Q: The target is an MmcQ/YjbR family DNA-binding protein: MNGPLDSWDKAEAFALTLPGTARSTIYNMPMVMVAKNRRPFLVTGHEAKTSFAVPVDEGYAEMLMETDPDSFWQSPHYAGSGAVLVRYASPDPERVRHVIEHAHALAAVKKNRPPRKK

The starting binder is this nanobody: QVQLVETGGGLVQAGGSLRLSCAASGNISLILSMGWYRQAPGKQRELVAAILSNGYAFYADSVQGRFTISRDNAKNAVYLQMNSLTPEDTAVYFCNASIVPRDDPDGTRRYWGQGTQVTVSS

Folding the sequences together gives this model.
């Protein structure tokens, strides 16, 4: 189903259609990860009222913000990082889906995330 | 040990077309995004177009509808087809890529080519 991605529940539902994914939390924030290596690619993030966070690479985050600032931005918390904030109000949910797919592909090639220390 | 090499620049009359090519070589596990930036004399470098690992493309407003970016993953290459060129398109065009190196899958790096001159005469 290709509907709007204007809430966490809808963005999460789309992310979970991608291969090998699972729900979890990171720093008590809901997230979706690649299950095999536990690497997140979709996180509620620090601006959760308006946006969710997508870890990408730093160069790609800059490109997204330059080409579509109505959809993509960074707060000071994420500035200079490989994560971009995606506005729930984005007018282009198809572009947002492609960015989520890209983040999933990036996460899938990474080494296993270290377990939490206990 | 990653290199990006641009080709295809040159002189063209207004209304004409050029096709730029950029090939990546070296210690590459995955090419995430590729793109083209340009810089005219006395101006800041600006994004022209970018293409995601899944083939989805983004364009600056000034080139939308005239330029097409594409990639060939088998050749680790990106292309920019530039149609309906105007003198305002005159610039050095730089290839850019975000690349996961073979020996550091958590260490994405951004690489730049040396640039290729495009000159559009009136």
């Amino acid at each position: 189903m290709n509907g709007p991605l204007d809430s966490w529940d809808k963005a999460e539902a789309f992310a979970l259609t991608l291969p090998g994914t699972a729900r979890s939390t990171i720093y008590n924030m809901p997230m979706v990860m690649v299950a095999k290596n536990r690497r997140p690619f979709l996180v509620t993030g620090h601006e959760a009222k308006t946006s969710f966070a997508v870890p990408v690479d730093e160069g790609y985050a800059e490109m997204l913000m330059e080409t579509d600032p109505d959809s993509f931005w960074q707060s000071p918390h994420y500035a200079g990082s490989g994560a971009v904030l995606v506005r729930y109000a984005s007018p282009d949910p198809e572009r947002v889906r492609h960015v989520i797919e890209h983040a999933h592909a990036l996460a899938a090639v990474k080494k296993n995330r270290p377990p939490r220390k206990k | 040990q990653v290199q990006l090499v641009e080709t295809g620049g040159g002189l063209v009359q207004a209304g004409g077309s050029l096709r730029l090519s950029c090939a990546a070589s070296g210690n590459i596990s995955l090419i995430l995004s590729m793109g083209w930036y340009r810089q005219a004399p006395g101006k800041q470098r600006e994004l022209v177009a970018a293409i995601l690992s899944n083939g989805y493309a983004f364009y600056a407003d000034s080139v939308q509808g005239r330029f097409t970016i594409s990639r060939d993953n088998a050749k680790n290459a990106v292309y920019l087809q530039m149609n309906s060129l105007t003198p305002e398109d005159t610039a050095v065009y730089f290839c850019n890529a975000s690349i996961v190196p073979r020996d550091d899958p958590d260490g994405t790096r951004r690489y730049w080519g040396q640039g290729t001159q495009v000159t559009v005469s009136s």

All structures and binding outcomes here are computed predictions rather than measurements.

The binder's F58, in CDR2, rests against target L64 and R95. Is F58V likely to hurt the interaction?

A: Yes, it is predicted to hurt, so F58 stays. The variant cannot be placed reliably on the target. In this design, the smaller valine may leave too little hydrophobic contact.

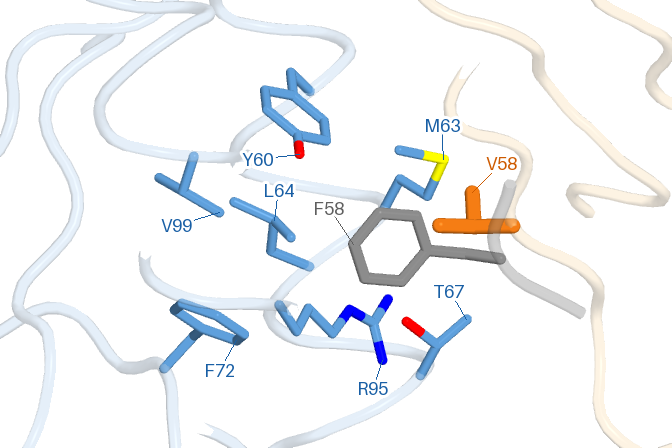
F58V is shown near target Y60, M63, L64, T67 and R95, with the old side chain gray, the new one orange and target residues blue. These views use one predicted model apiece and draw its polar contacts as dashes; the text goes by what most predictions agree on, which may be fewer bonds.

Q: In CDR1, S29 has no lasting contact, and S33 grazes target Y60, M63 and H102. Would S29L+S33Y make a stronger or weaker binder?

A: Stronger, by prediction, and it becomes the working design. L29 reaches target V109, while Y33 lies against target G59 and Y60. Binder F58 gains target M63, though N54 loses a hydrogen bond to target H98's backbone. Both larger side chains plausibly bury more surface, so neither gets sole credit.

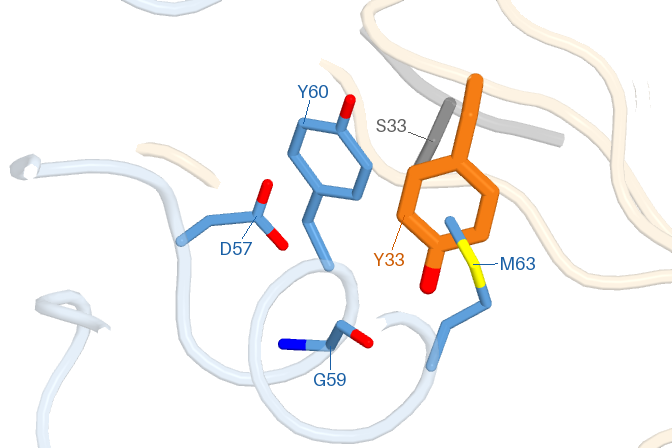
S33Y is shown with target D57, G59, Y60 and M63.

Q: Neither S53 in CDR2 nor R109 in CDR3 now touches the target consistently. Would S53I+R109Q be preferred over the working design?

A: No, neither is predicted to bind better, so the pair is dropped. I53 meets target A105, Q109 stays unengaged, and binder F58 trades target T67 for Y60, with no apparent net benefit.

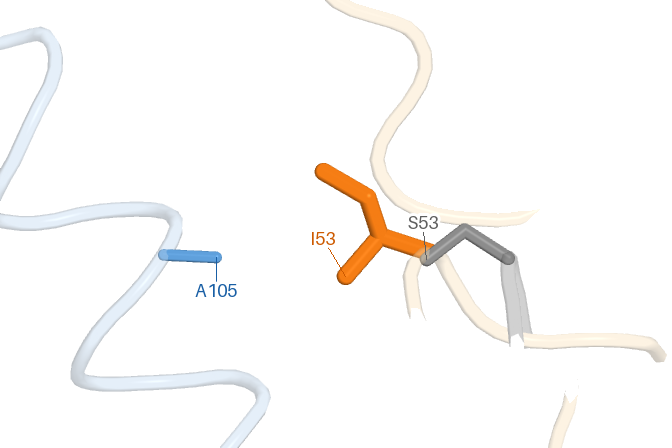
S53I is shown beside target A105.

Q: CDR2's Y59 has no regular partner, and CDR3's P105 leans on target K111. True or false: Y59R+P105V would boost affinity.

A: False; predicted affinity goes down, and neither is kept. V105 touches target K110 and K111, while R59 finds no partner. These contacts don't explain the loss, though proline may help shape the loop.

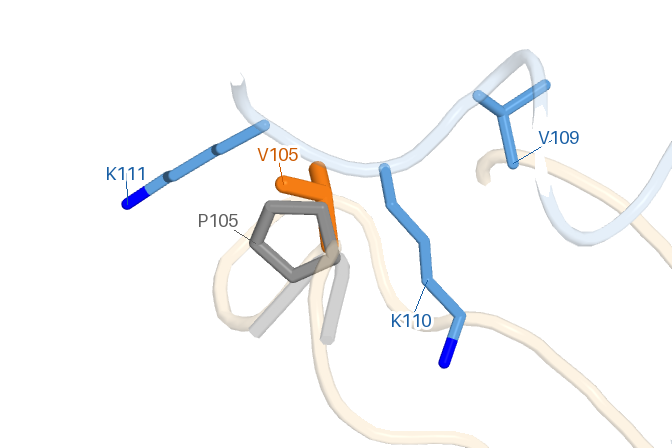
P105V is shown with target V109, K110 and K111.

Q: In CDR1, L29 touches target V109, while L32 sits against target H102 and L106, with a backbone hydrogen bond to H102. Suppose L29E+L32T were introduced. What would happen?

A: Little change is predicted, and both leucines stay. E29 still touches target V109, and T32 keeps both interactions with target H102 but loses L106. That leucine contact seems dispensable here.

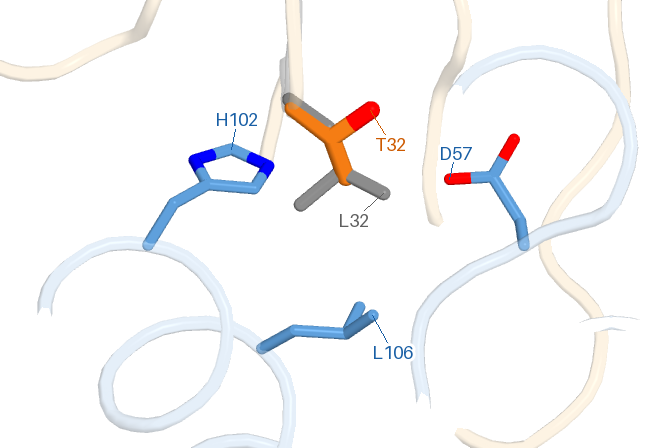
L32T is shown with target D57, H102 and L106.

Q: Is R109Q alone likely to hurt, given that this binder arginine makes no persistent contact?

A: No, the modelled interaction stays about the same, and R109 remains. The glutamine is also unengaged, which may explain the tolerance. Binder F58 again swaps target T67 for Y60.

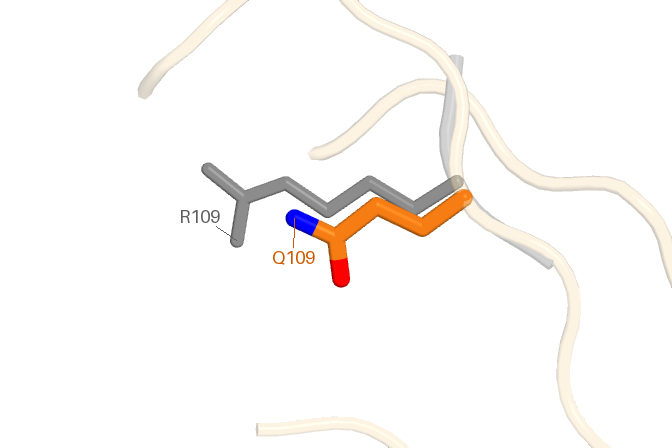
R109Q is shown with no target residue close enough to draw.

Q: Binder F58 now touches target M63, L64, T67 and R95, and CDR3's T108 touches target D57. Is F58S+T108R stronger or weaker?

A: Much weaker in the prediction, so it is discarded. No dependable bound arrangement emerges. Serine would give up the ring's hydrophobic surface, and arginine may be too bulky beside target D57; either could be responsible.

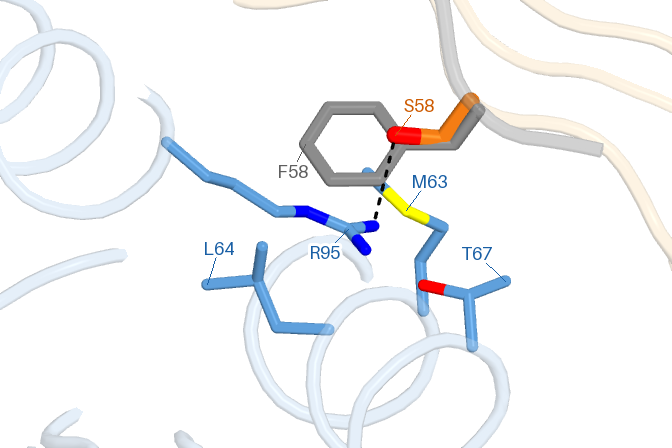
F58S is shown with target M63, L64, T67 and R95.

Q: Binder Y33 covers target G59 and Y60, and T108 adjoins target D57. Would Y33R+T108S be preferred?

A: No, the working design is predicted to bind far better and stays. The variant's placement is uncertain. A flexible, charged arginine may be a poor substitute for a flat ring against the helix, but losing threonine's methyl could also matter.

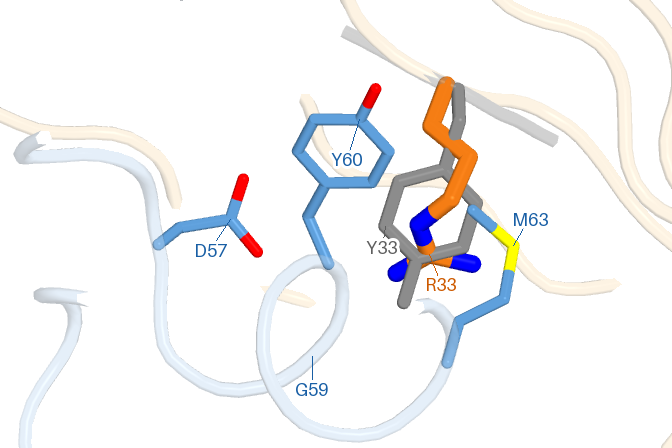
Y33R is shown with target D57, G59, Y60 and M63.

Q: In CDR2, N54 hydrogen-bonds to target H98, while Y59 lacks a stable contact. True or false: N54T+Y59K would raise affinity.

A: True, predicted affinity rises, and both mutations are carried forward. T54 only brushes target E101 and H102, K59 has no steady partner, and binder F58 exchanges target R95 for Y60. The contacts don't explain the gain or show which mutation supplies it.

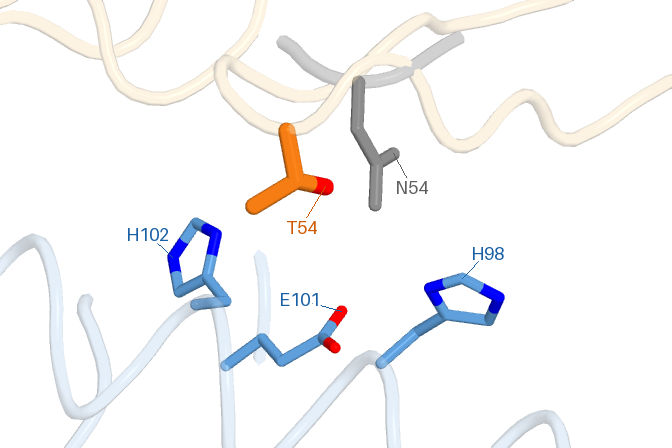
N54T is shown with target H98, E101 and H102.

Q: Binder L32 now contacts target D57, H102 and L106, and F58 contacts target Y60, M63 and L64. What would L32M+F58Y do?

A: Binding is expected to weaken sharply, so neither is adopted. M32 trades target D57 for Y60, keeps the other two and adds a backbone hydrogen bond to H102. Y58 touches only target T67. Its hydroxyl may suit the hydrophobic patch poorly, though methionine could share the blame.

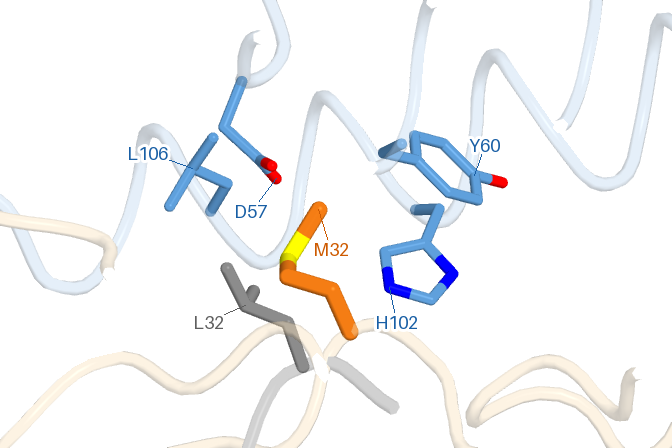
L32M is shown with target D57, Y60, H102 and L106.

Q: With F58 on that same patch and CDR3's S98 hydrogen-bonded to target D57, is F58L+S98G likely to hurt?

A: No, predicted binding is comparable, and the working design stands. L58 holds only target M63, and G98 loses the bond. New hydrogen bonds may compensate: a backbone one between framework L47 and target E66, and another between binder Y56 and target R95.

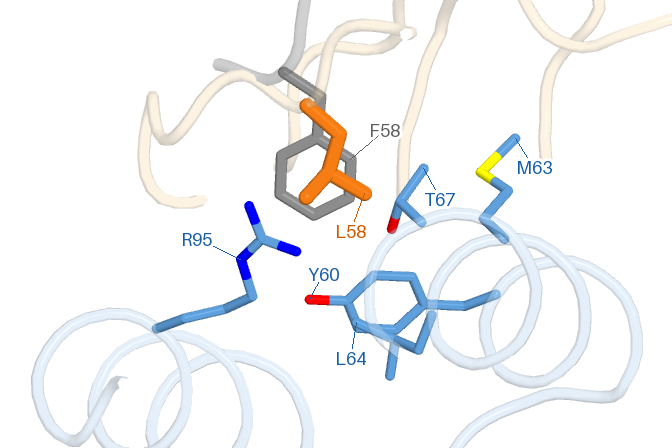
F58L is shown with target Y60, M63, L64, T67 and R95.

Q: Binder L32 nestles among target D57, H102 and L106, while T54 skims target E101 and H102. Would L32K+T54H be stronger or weaker?

A: Far weaker, as modelled, and it is set aside. Without a trustworthy complex, the cause is a guess: partly burying lysine's charge may be costly, or histidine may crowd the target helix.

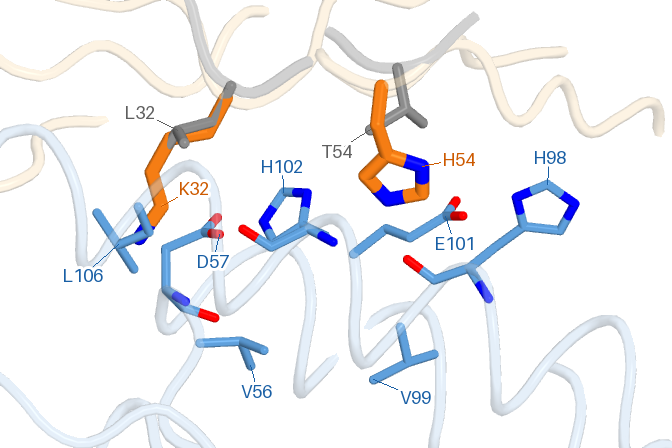
L32K+T54H is laid onto the earlier design's pose, near target D57, H98, E101, H102 and L106.

Q: Binder S53 still lacks a consistent contact. Would S53I alone be preferred over the working design?

A: Yes, it is predicted to bind better and is kept. I53 settles against target H102 and A105, plausibly adding nonpolar contact along that helix. Its earlier, neutral round included R109Q and lacked N54T+Y59K, so context appears to matter.

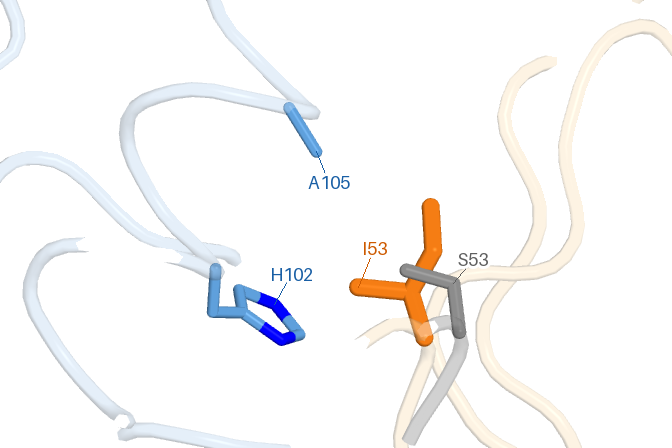
S53I is shown with target H102 and A105.

Q: CDR2's Y56 lies against target R95 and H98 and hydrogen-bonds to R95, while binder S98 bonds to target D57. True or false: Y56F+S98N would boost affinity.

A: False; computed affinity falls steeply, and both are rejected. F56 retains only target H98, and binder F58 loses target L64. N98 both touches and hydrogen-bonds to target D57, so the missing tyrosine hydroxyl is a plausible cause, but it isn't isolated.

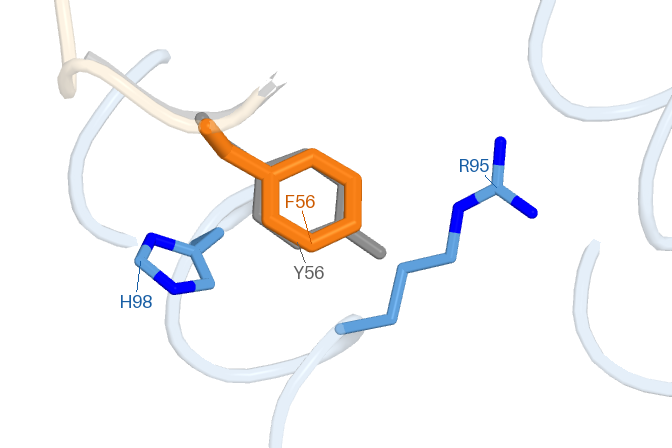
Y56F is shown with target R95 and H98.

Q: Binder T54 now presses on target E101 and H102. CDR3's R110 touches target G59 and forms a salt bridge with E62. Suppose T54S+R110H were introduced?

A: Predicted binding weakens greatly, so the working design is unchanged. S54 hydrogen-bonds to target H98, which binder L52 also touches. H110 stays against target G59, bonding to its backbone and to D57. However, the salt bridge disappears, and binder L32, Y33 and I53 lose target D57, G59 and H102, respectively. The new bonds apparently cannot repay those losses.

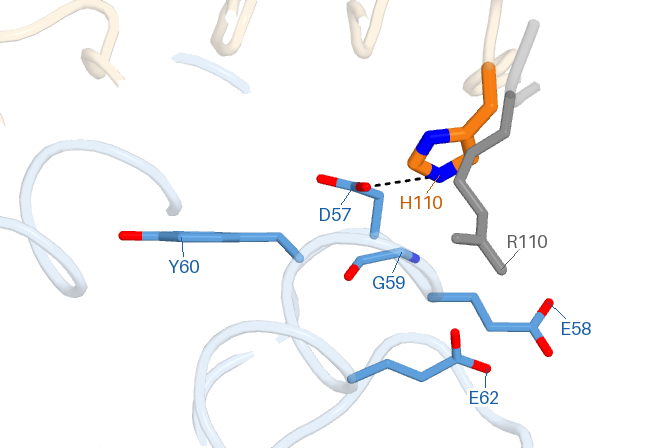
R110H is shown with target D57, E58, G59, Y60 and E62.

Q: Binder F58 currently meets target Y60, M63, L64 and R95. Is F58V likely to hurt in this design?

A: No, it is predicted to help, and it is kept. V58 sits against target M63 and T67. The same mutation is unfavorable in the starting design, and the contacts don't explain the reversal. Perhaps the added packing elsewhere now holds the binder well enough for a compact side chain to fit here.

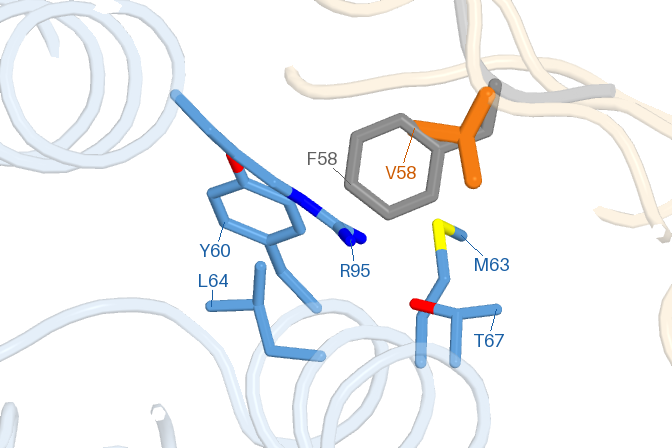
F58V is shown with target Y60, M63, L64, T67 and R95.

Q: Which design comes out best overall?

A: The one carrying S29L+S33Y+S53I+N54T+F58V+Y59K. It is predicted to bind far better than the start, with a confidently modelled interface: QVQLVETGGGLVQAGGSLRLSCAASGNILLILYMGWYRQAPGKQRELVAAILITGYAVKADSVQGRFTISRDNAKNAVYLQMNSLTPEDTAVYFCNASIVPRDDPDGTRRYWGQGTQVTVSS

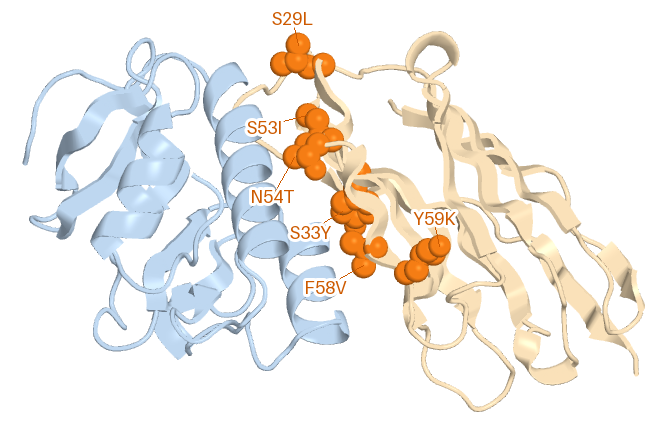
The whole final complex shows the target in pale blue, the binder in pale orange and side chains that differ from the start as orange spheres.

Q: What does this target want from a binder?

A: The predictions favor largely nonpolar cover over two helical stretches. Against target G59 to T67, that means an aromatic ring at binder position 33, supported by L47, A50, L52 and a hydrophobic residue at 58, whose best size depends on the rest of the design. Along target R95 to V109, they favor binder leucines at 29, 30 and 32, isoleucine at 53, threonine at 54 and tyrosine at 56, although L29E+L32T is tolerated.

CDR3 supplies polar partners in the favored model: R110 for target E58 and E62, D106 for target R39, and S98 for target D57, though that last bond appears expendable.

The predictions disfavor variants with a positive charge at binder position 32, 33 or 108, a hydroxyl at 58, or the loss of P105, Y56's hydroxyl or R110's salt bridge. Each of those warnings comes from paired mutations, so the individual causes remain uncertain.